The target was a DOMON domain containing protein from the parasitic nematode Haemonchus contortus, possibly just one domain of it. The binder was a 77-residue minibinder with three helices and a short tail.

Target sequence: MNYVLLLTLLVPTVVAQCSFKKGNIISIWKVKGNTLWIEFINKNITNEHWTGIAFGENMYKLEIVVAKIMNNEASLVTGHTFSYGGVKEDPMPSVEEKLLSYNSNVLKFGFTRPLGKNGPREHSLKECQKWHFMKEGDIVAGDLFSHRRATDSMNVCLKDCMWHVI

Starting binder: DRDEEIFKILLKIAKDLGIFAHDLFEAGKITEKESEELGKAFLEEIVLLYLFLTGKPNTKENFDKYFNKFVRRLYIV

The two are predicted to dock like this:
Amino acid sequence: MNYVLLLTLLVPTVVAQCSFKKGNIISIWKVKGNTLWIEFINKNITNEHWTGIAFGENMYKLEIVVAKIMNNEASLVTGHTFSYGGVKEDPMPSVEEKLLSYNSNVLKFGFTRPLGKNGPREHSLKECQKWHFMKEGDIVAGDLFSHRRATDSMNVCLKDCMWHVI
Amino acid sequence: DRDEEIFKILLKIAKDLGIFAHDLFEAGKITEKESEELGKAFLEEIVLLYLFLTGKPNTKENFDKYFNKFVRRLYIV
Repeated sequence: MNYVLLLTLLVPTVVAQCSFKKGNIISIWKVKGNTLWIEFINKNITNEHWTGIAFGENMYKLEIVVAKIMNNEASLVTGHTFSYGGVKEDPMPSVEEKLLSYNSNVLKFGFTRPLGKNGPREHSLKECQKWHFMKEGDIVAGDLFSHRRATDSMNVCLKDCMWHVI
Repeated sequence: DRDEEIFKILLKIAKDLGIFAHDLFEAGKITEKESEELGKAFLEEIVLLYLFLTGKPNTKENFDKYFNKFVRRLYIV
């Protein structure tokens, strides 16, 4: 009997509680101490597009963490939304990048941030918060714009997402 | 097509004007409500310019249609 098959069945079950999967989008997250780790995968995104995650209830006050793909190269950017202007990007990312790869139209990125509010445009994630998974947006002259692709939202509560407390 | 090229150019200008209004608020020069109203006013002028450049009549129906088109592209959710 192959014990590896039994172990692999158990591992996916744990990850599924703190994850989102729909179509080409897979995201998983975990909490270690006061630090949130998030991984995001888009299995099919082409050049001159962006994809990623937003936090917040109000579409005019979202915190975003996204990958921009320009010249077939990905970069991780952060920013916030406001009324009638869309997105203002931060001069420097407000999260710590841990993973970024783009190959064969598959984008992966991972980052960490504190659970608590770390700046005036960031949301506390200590309580439940709405998260948005943005499949695809347009890049026009280097800026982020909507593509009207389906965006999925869910209410995320992190108390059950503890991973490796050590 | 030519209309879509004009739209993309004006969309970039609309975003830059919105950022300018937001920057005035962040610098403490205007209130958040004033910044929102200014950004909206800029976008309304961009819509009028789009109708003019693309040869579309400035009717309420066209103005509302293209105002909503710009809004849908500016907001990411």

The site spanned strands and loops of the target. It included a loop running from Phe82 to Gly86, nonpolar side chains such as Trp50, Met59, Met134 and Phe145, and charged ones such as Lys88, Arg121, Asp143 and Arg149. All structures and binding outcomes were computed, and none came from experiment. Each mutant was made from the best design so far and compared with it.

For F67M, in the binder's third helix, the computed binding was essentially unaltered. Phe67 had rested against the target's Tyr84, whereas methionine only grazed it, so that contact seemed dispensable. The starting design was kept.

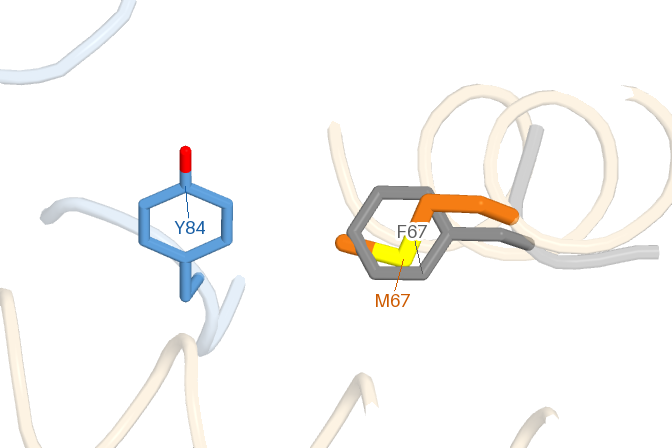
F67M beside the target's Tyr84, with the old side chain gray, the new one orange and target residues blue. In every panel, a dashed line is a polar contact in that particular model; some don't hold up in repeat predictions, and the text doesn't count them.

E26Y, in the first helix, seemed to hurt predicted binding and was dropped. Glu26 had formed salt bridges with the target's Lys88 and Arg121, while tyrosine merely brushed His80 and Arg121. A neutral ring probably could not replace a carboxylate facing this positive patch.

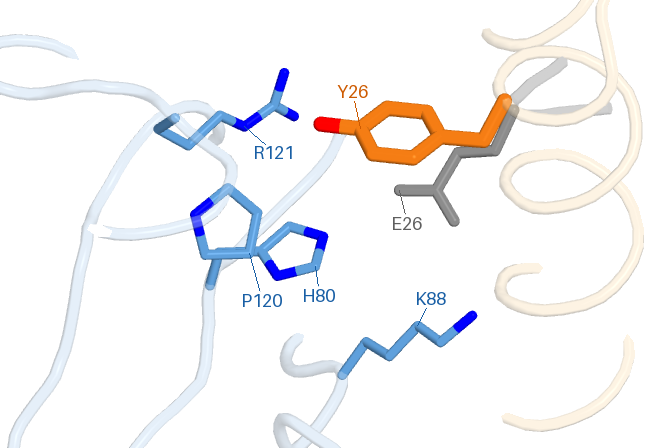
E26Y with the target's His80, Lys88 and Arg121.

The mutant carrying A14V, also in the first helix, roughly matched the best design so far in predicted binding. Alanine and valine both made only marginal contact with the target's Tyr84, and the mutation was not retained.

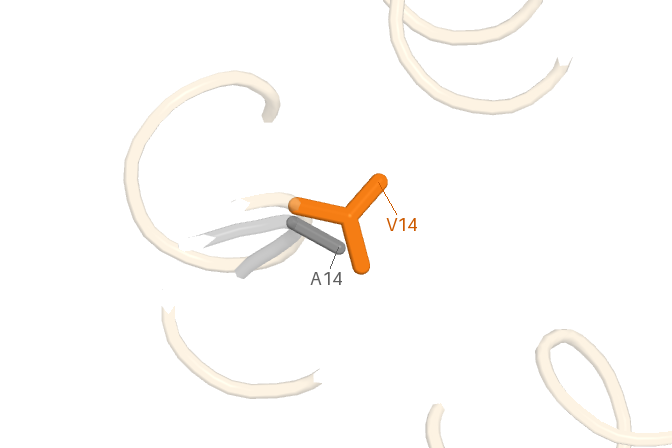
A14V, with no target residue close enough to be drawn.

In the calculation, G39L appeared to compromise binding and was discarded. Gly39, in the second helix, had scarcely reached the target's Tyr84. Leucine pressed against both Phe82 and Tyr84, but the binder's Glu36 and Phe67 lost Tyr84, and its Lys15 lost a salt bridge to Asp143. The added bulk may have displaced its neighbors, outweighing new hydrogen bonds from the binder's Tyr75.

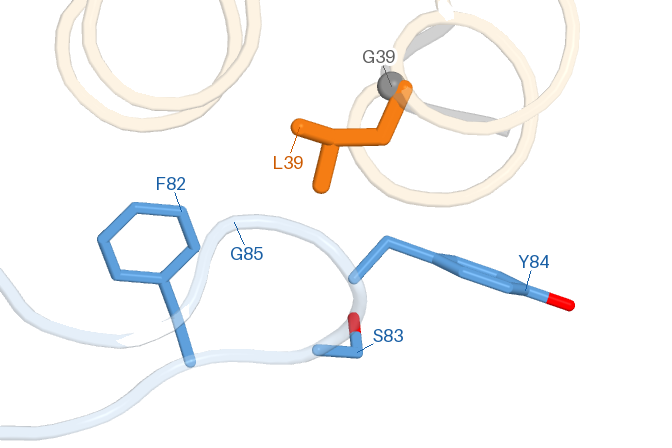
G39L with the target's Phe82, Ser83, Tyr84 and Gly85.

The modeled complex suggested that R72Q, in the third helix, hardly changed binding. Arg72 had made a backbone hydrogen bond to the target's Ser146 while sitting near the like-charged Arg148. Glutamine shed both the bond and the charge, barely reaching Ser146 and Arg149, and was not kept.

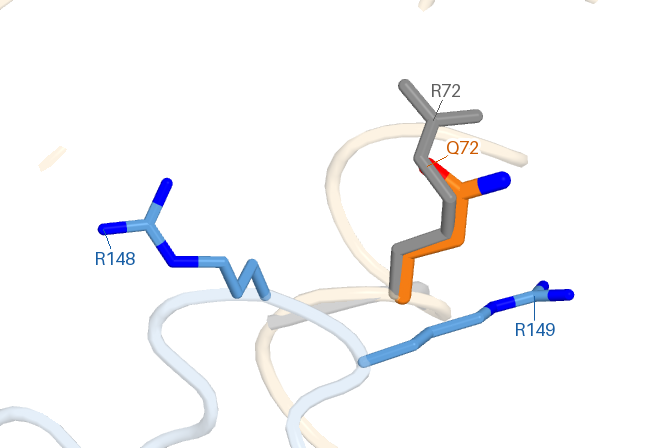
R72Q with the target's Arg148 and Arg149.

According to the prediction, the I19T mutant bound better, and it became the best design so far. Ile19, in the first helix, had leaned on the target's Phe82, while the smaller, polar threonine only skimmed Phe82 and Gly85. Elsewhere, the binder's Leu43 gained Tyr84 and its Ile76 gained a backbone hydrogen bond to Thr151, though other contacts lapsed, including the Lys15 salt bridge. The local contacts did not explain the gain; the binder may have settled differently.

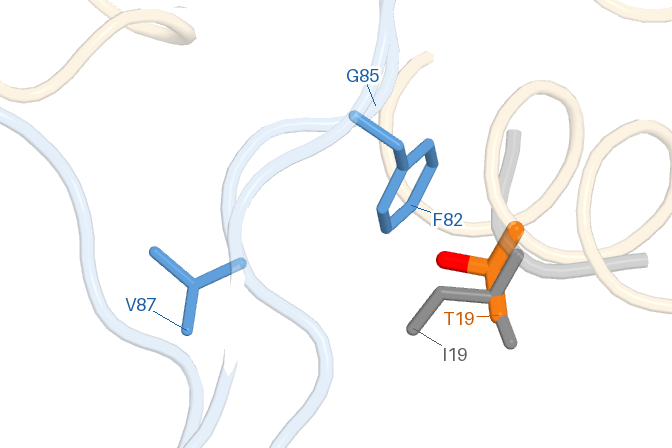
I19T with the target's Phe82, Gly85 and Val87.

Computed binding for Y75E, in the tail, was about unchanged, so the I19T design stood. Tyr75 had contacted the target's Met59, Tyr60, Ser83 and Tyr84, and hydrogen bonded to the Tyr84 backbone. Glutamate kept Met59 and Tyr60 and bonded to Tyr60 instead. The binder's Val71 picked up Tyr84 while Ile76 and Val77 lost Thr151, so gains and losses may have canceled.

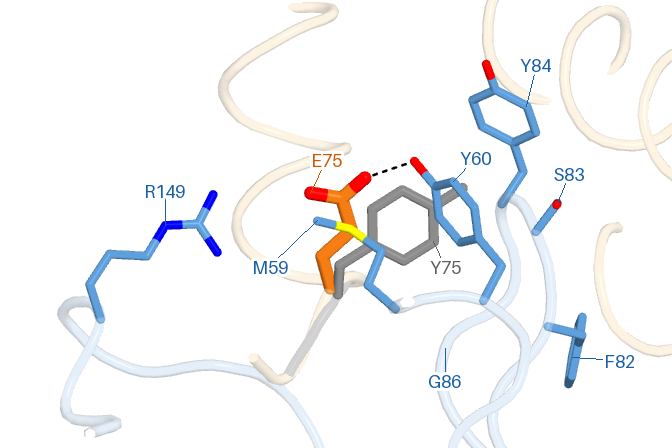
Y75E with the target's Met59, Tyr60, Ser83, Tyr84 and Arg149.

H22I, in the first helix, looked harmful to modeled binding and was set aside. His22 had hydrogen bonded to the target's His80 and lain against Phe82. Isoleucine touched Phe82 and Gly85 but had no polar group to offer His80, the likely cost.

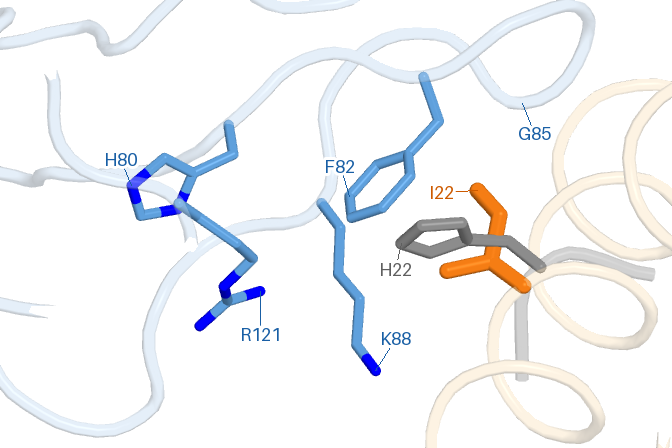
H22I with the target's His80, Phe82 and Gly85.

The mutant carrying L11H fell far short of the best design so far in predicted binding and was rejected. Leu11, in the first helix, had sat against the target's Phe145. Histidine still did, but the binder's Arg72 and Arg73 lost hydrogen bonds to Ser146, and Arg73 lost its salt bridge to Asp138. A polar ring at this nonpolar contact may have unsettled the end of the third helix.

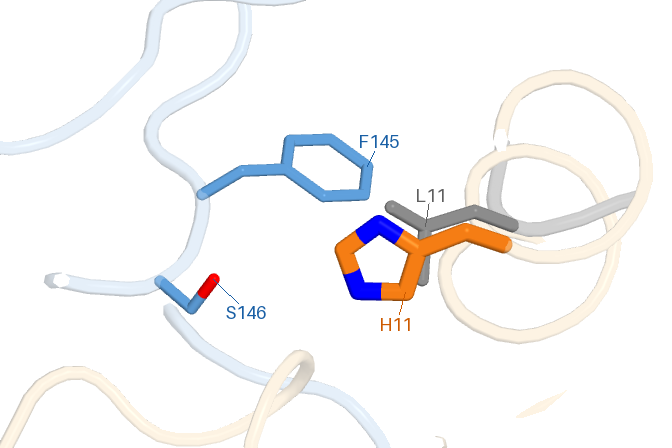
L11H with the target's Phe145 and Ser146.

R72T appeared neutral in the calculation and was not adopted. Threonine gave up arginine's backbone hydrogen bond to the target's Ser146 and kept only a faint contact. As with glutamine, that bond seemed to matter little.

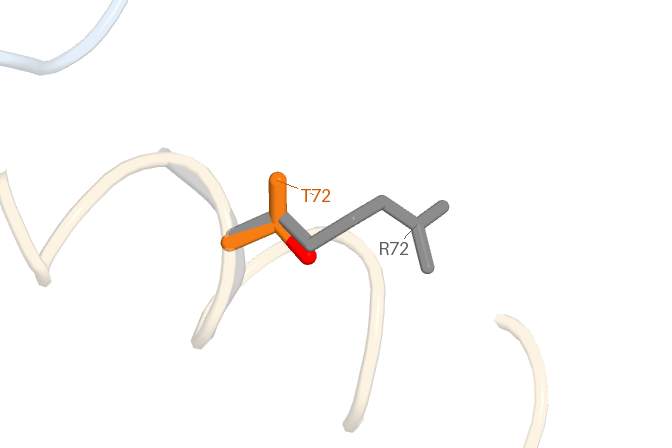
R72T, with no target residue close enough to be drawn.

The model suggested that D16N, in the first helix, left binding about where it was. Asp16 had lain near the target's Asp143, and asparagine removed that pairing of like charges while hardly touching it. Any repulsion was probably weak, and aspartate stayed.

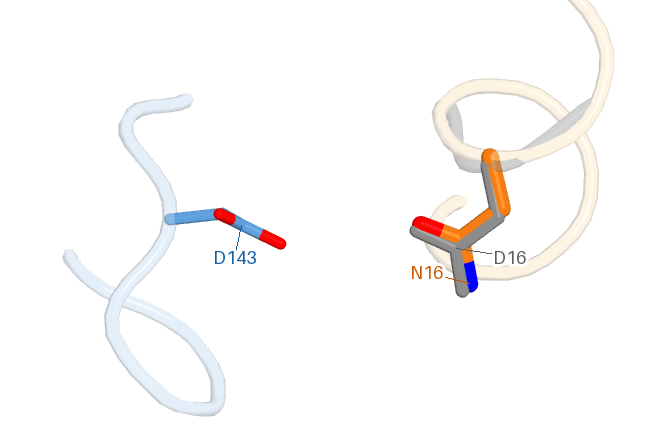
D16N with the target's Asp143.

The Y75R mutant was predicted to bind much like the best design so far and was not kept. Arginine retained tyrosine's contacts with the target's Met59 and Tyr60 but lost Ser83 and Tyr84. With either charge tolerated here, the tyrosine ring did not seem essential.

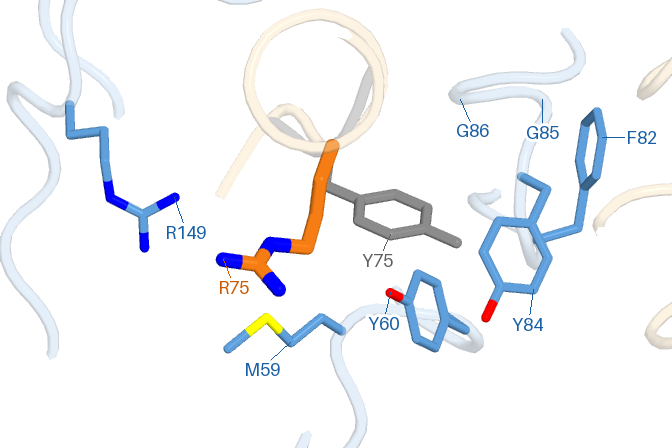
Y75R with the target's Met59, Tyr60, Tyr84 and Arg149.

For H22Y, computed binding was again about the same, and histidine remained. Tyrosine preserved the hydrogen bond to the target's His80 and the contact with Phe82, adding a bond to Arg121 and packing against His80 and Lys88. Set beside isoleucine, this suggested that a ring able to bond to His80 suited the position, with no clear reward for extra contacts.

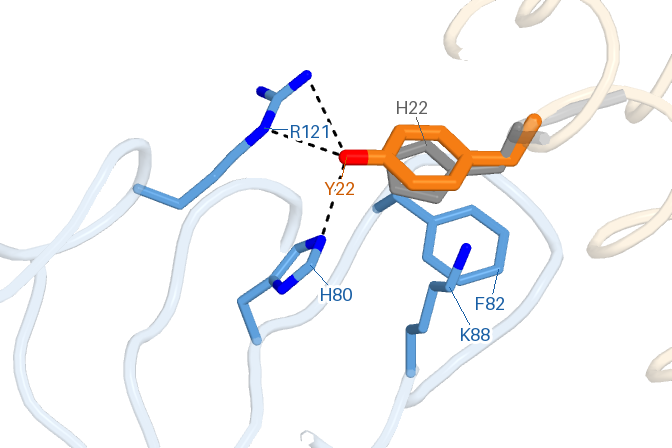
H22Y with the target's His80, Phe82, Lys88 and Arg121.

L74F, at the end of the third helix, seemed to help predicted binding and joined I19T in the best design so far. Leu74 had engaged only the target's Phe145, while phenylalanine also reached Tyr84, Gly85 and Gly86. Glycines leave their backbone exposed, which probably gave the flat ring a good surface. The binder's Lys15 gained a hydrogen bond to the Gly85 backbone, and its Tyr75 left Ser83 and Tyr84 and bonded to Tyr60.

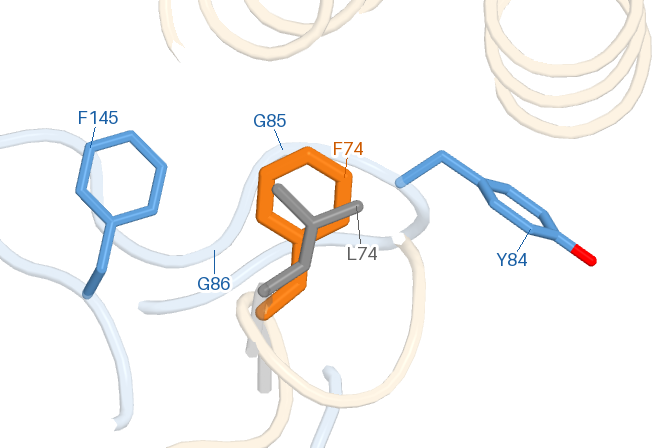
L74F with the target's Tyr84, Gly85, Gly86 and Phe145.

The mutant carrying E45P was level with the best design so far in modeled binding. Neither residue at this second-helix position made lasting contact with the target. Proline tends to disrupt helices, but no penalty showed here, and it was not carried forward.

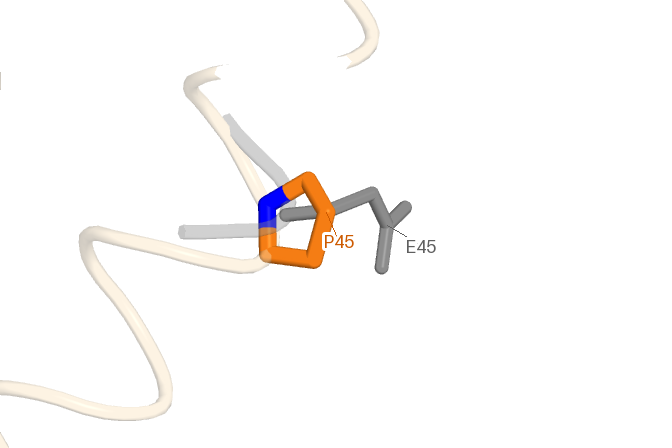
E45P, with no target residue close enough to be drawn.

Y75E, now added to I19T and L74F, appeared to boost computed binding and gave a new best design so far. Glutamate kept tyrosine's contacts with the target's Met59 and Tyr60 and its hydrogen bond to Tyr60, and traded a backbone bond to Ser146 for a salt bridge with Arg149. That bridge had been absent when the same mutation was neutral. Phe74 had also already taken over the Tyr84 contact, so replacing the tyrosine probably now cost less.

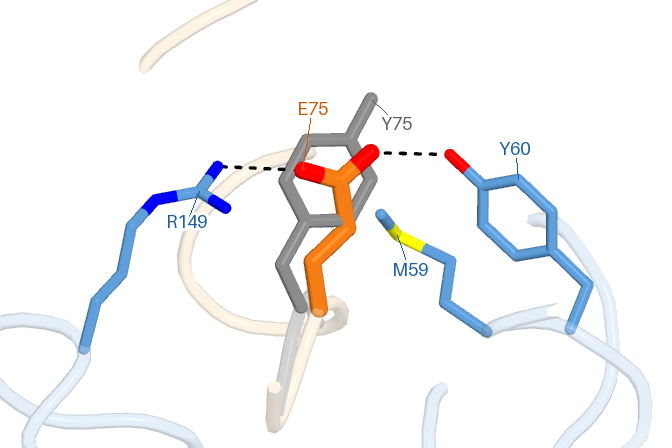
Y75E with the target's Met59, Tyr60 and Arg149.

The modeled complex suggested that R72F made no real difference to binding, and arginine stayed. Arg72 by now lay against the target's Arg149, and phenylalanine lay against both Arg148 and Arg149. The position seemed indifferent to the charged, polar and aromatic side chains tried.

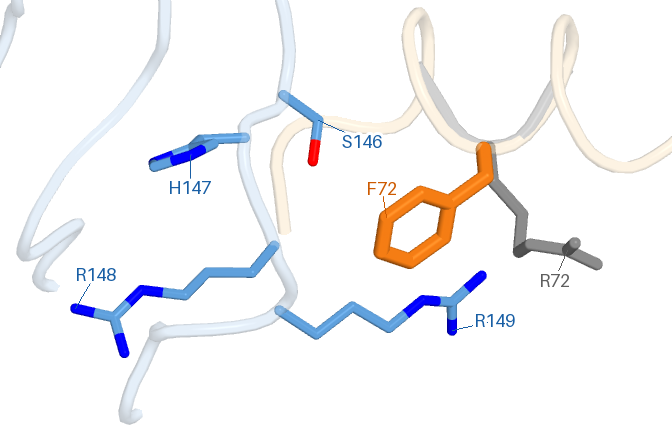
R72F with the target's Ser146, Arg148 and Arg149.

According to the prediction, the K15F mutant bound worse, and it was dropped. Lys15, in the first helix, had hydrogen bonded to the backbone of the target's Gly85 and Val87 while lying along Asp143 and Phe145. Phenylalanine kept the packing and added Gly86 but could not donate those bonds, which probably explained the decline. The binder's Glu26 also lost its bridge to Lys88, and Leu43 and Val71 lost Tyr84.

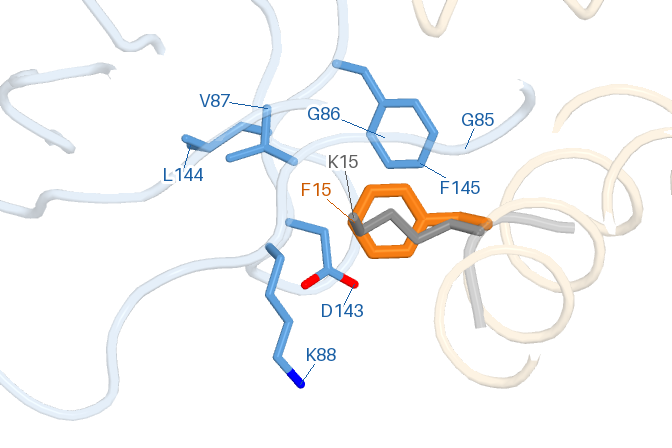
K15F with the target's Gly85, Val87, Asp143 and Phe145.

The best design overall carried I19T, L74F and Y75E. It was predicted to bind far better than the starting design, with a confidently modeled interface.

Final binder: DRDEEIFKILLKIAKDLGTFAHDLFEAGKITEKESEELGKAFLEEIVLLYLFLTGKPNTKENFDKYFNKFVRRFEIV

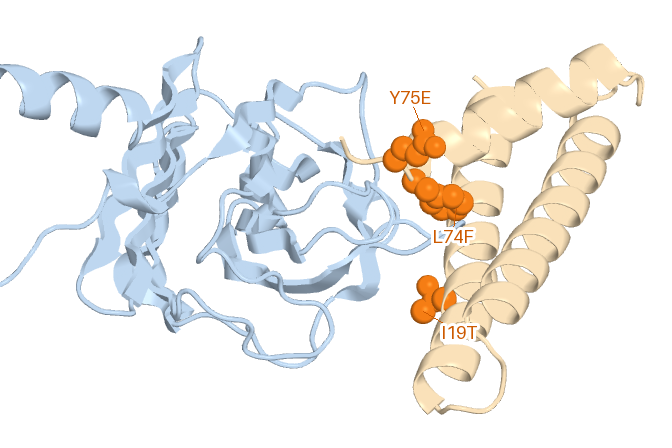
The final complex, with the target pale blue, the binder pale orange and the side chains that differ from the start as orange spheres.

The predictions favored nonpolar contact around the target's Phe145, with leucine at binder position 11 and phenylalanine at 74 spanning across to the Tyr84 loop. They also favored well-matched polar partners: lysine at 15 for the Gly85 and Val87 backbone, histidine or tyrosine at 22 for His80, glutamate at 26 for Lys88 and Arg121, and, with Phe74 present, glutamate at 75 for Arg149. Threonine was preferred to isoleucine at 19.

In the final model, the binder's Ile76 and Val77 also occupied the nonpolar patch around the target's Trp50, Leu62 and Met134, and its Arg73 held Asp138 and Ser146, though these positions were never varied. Binder positions 14, 16, 45, 67 and 72 tolerated what was tried. The predictions argued most strongly against histidine at 11, and also against leucine's bulk at 39 and against giving up the hydrogen bonds or salt bridges at 15, 22 and 26 for hydrophobic side chains.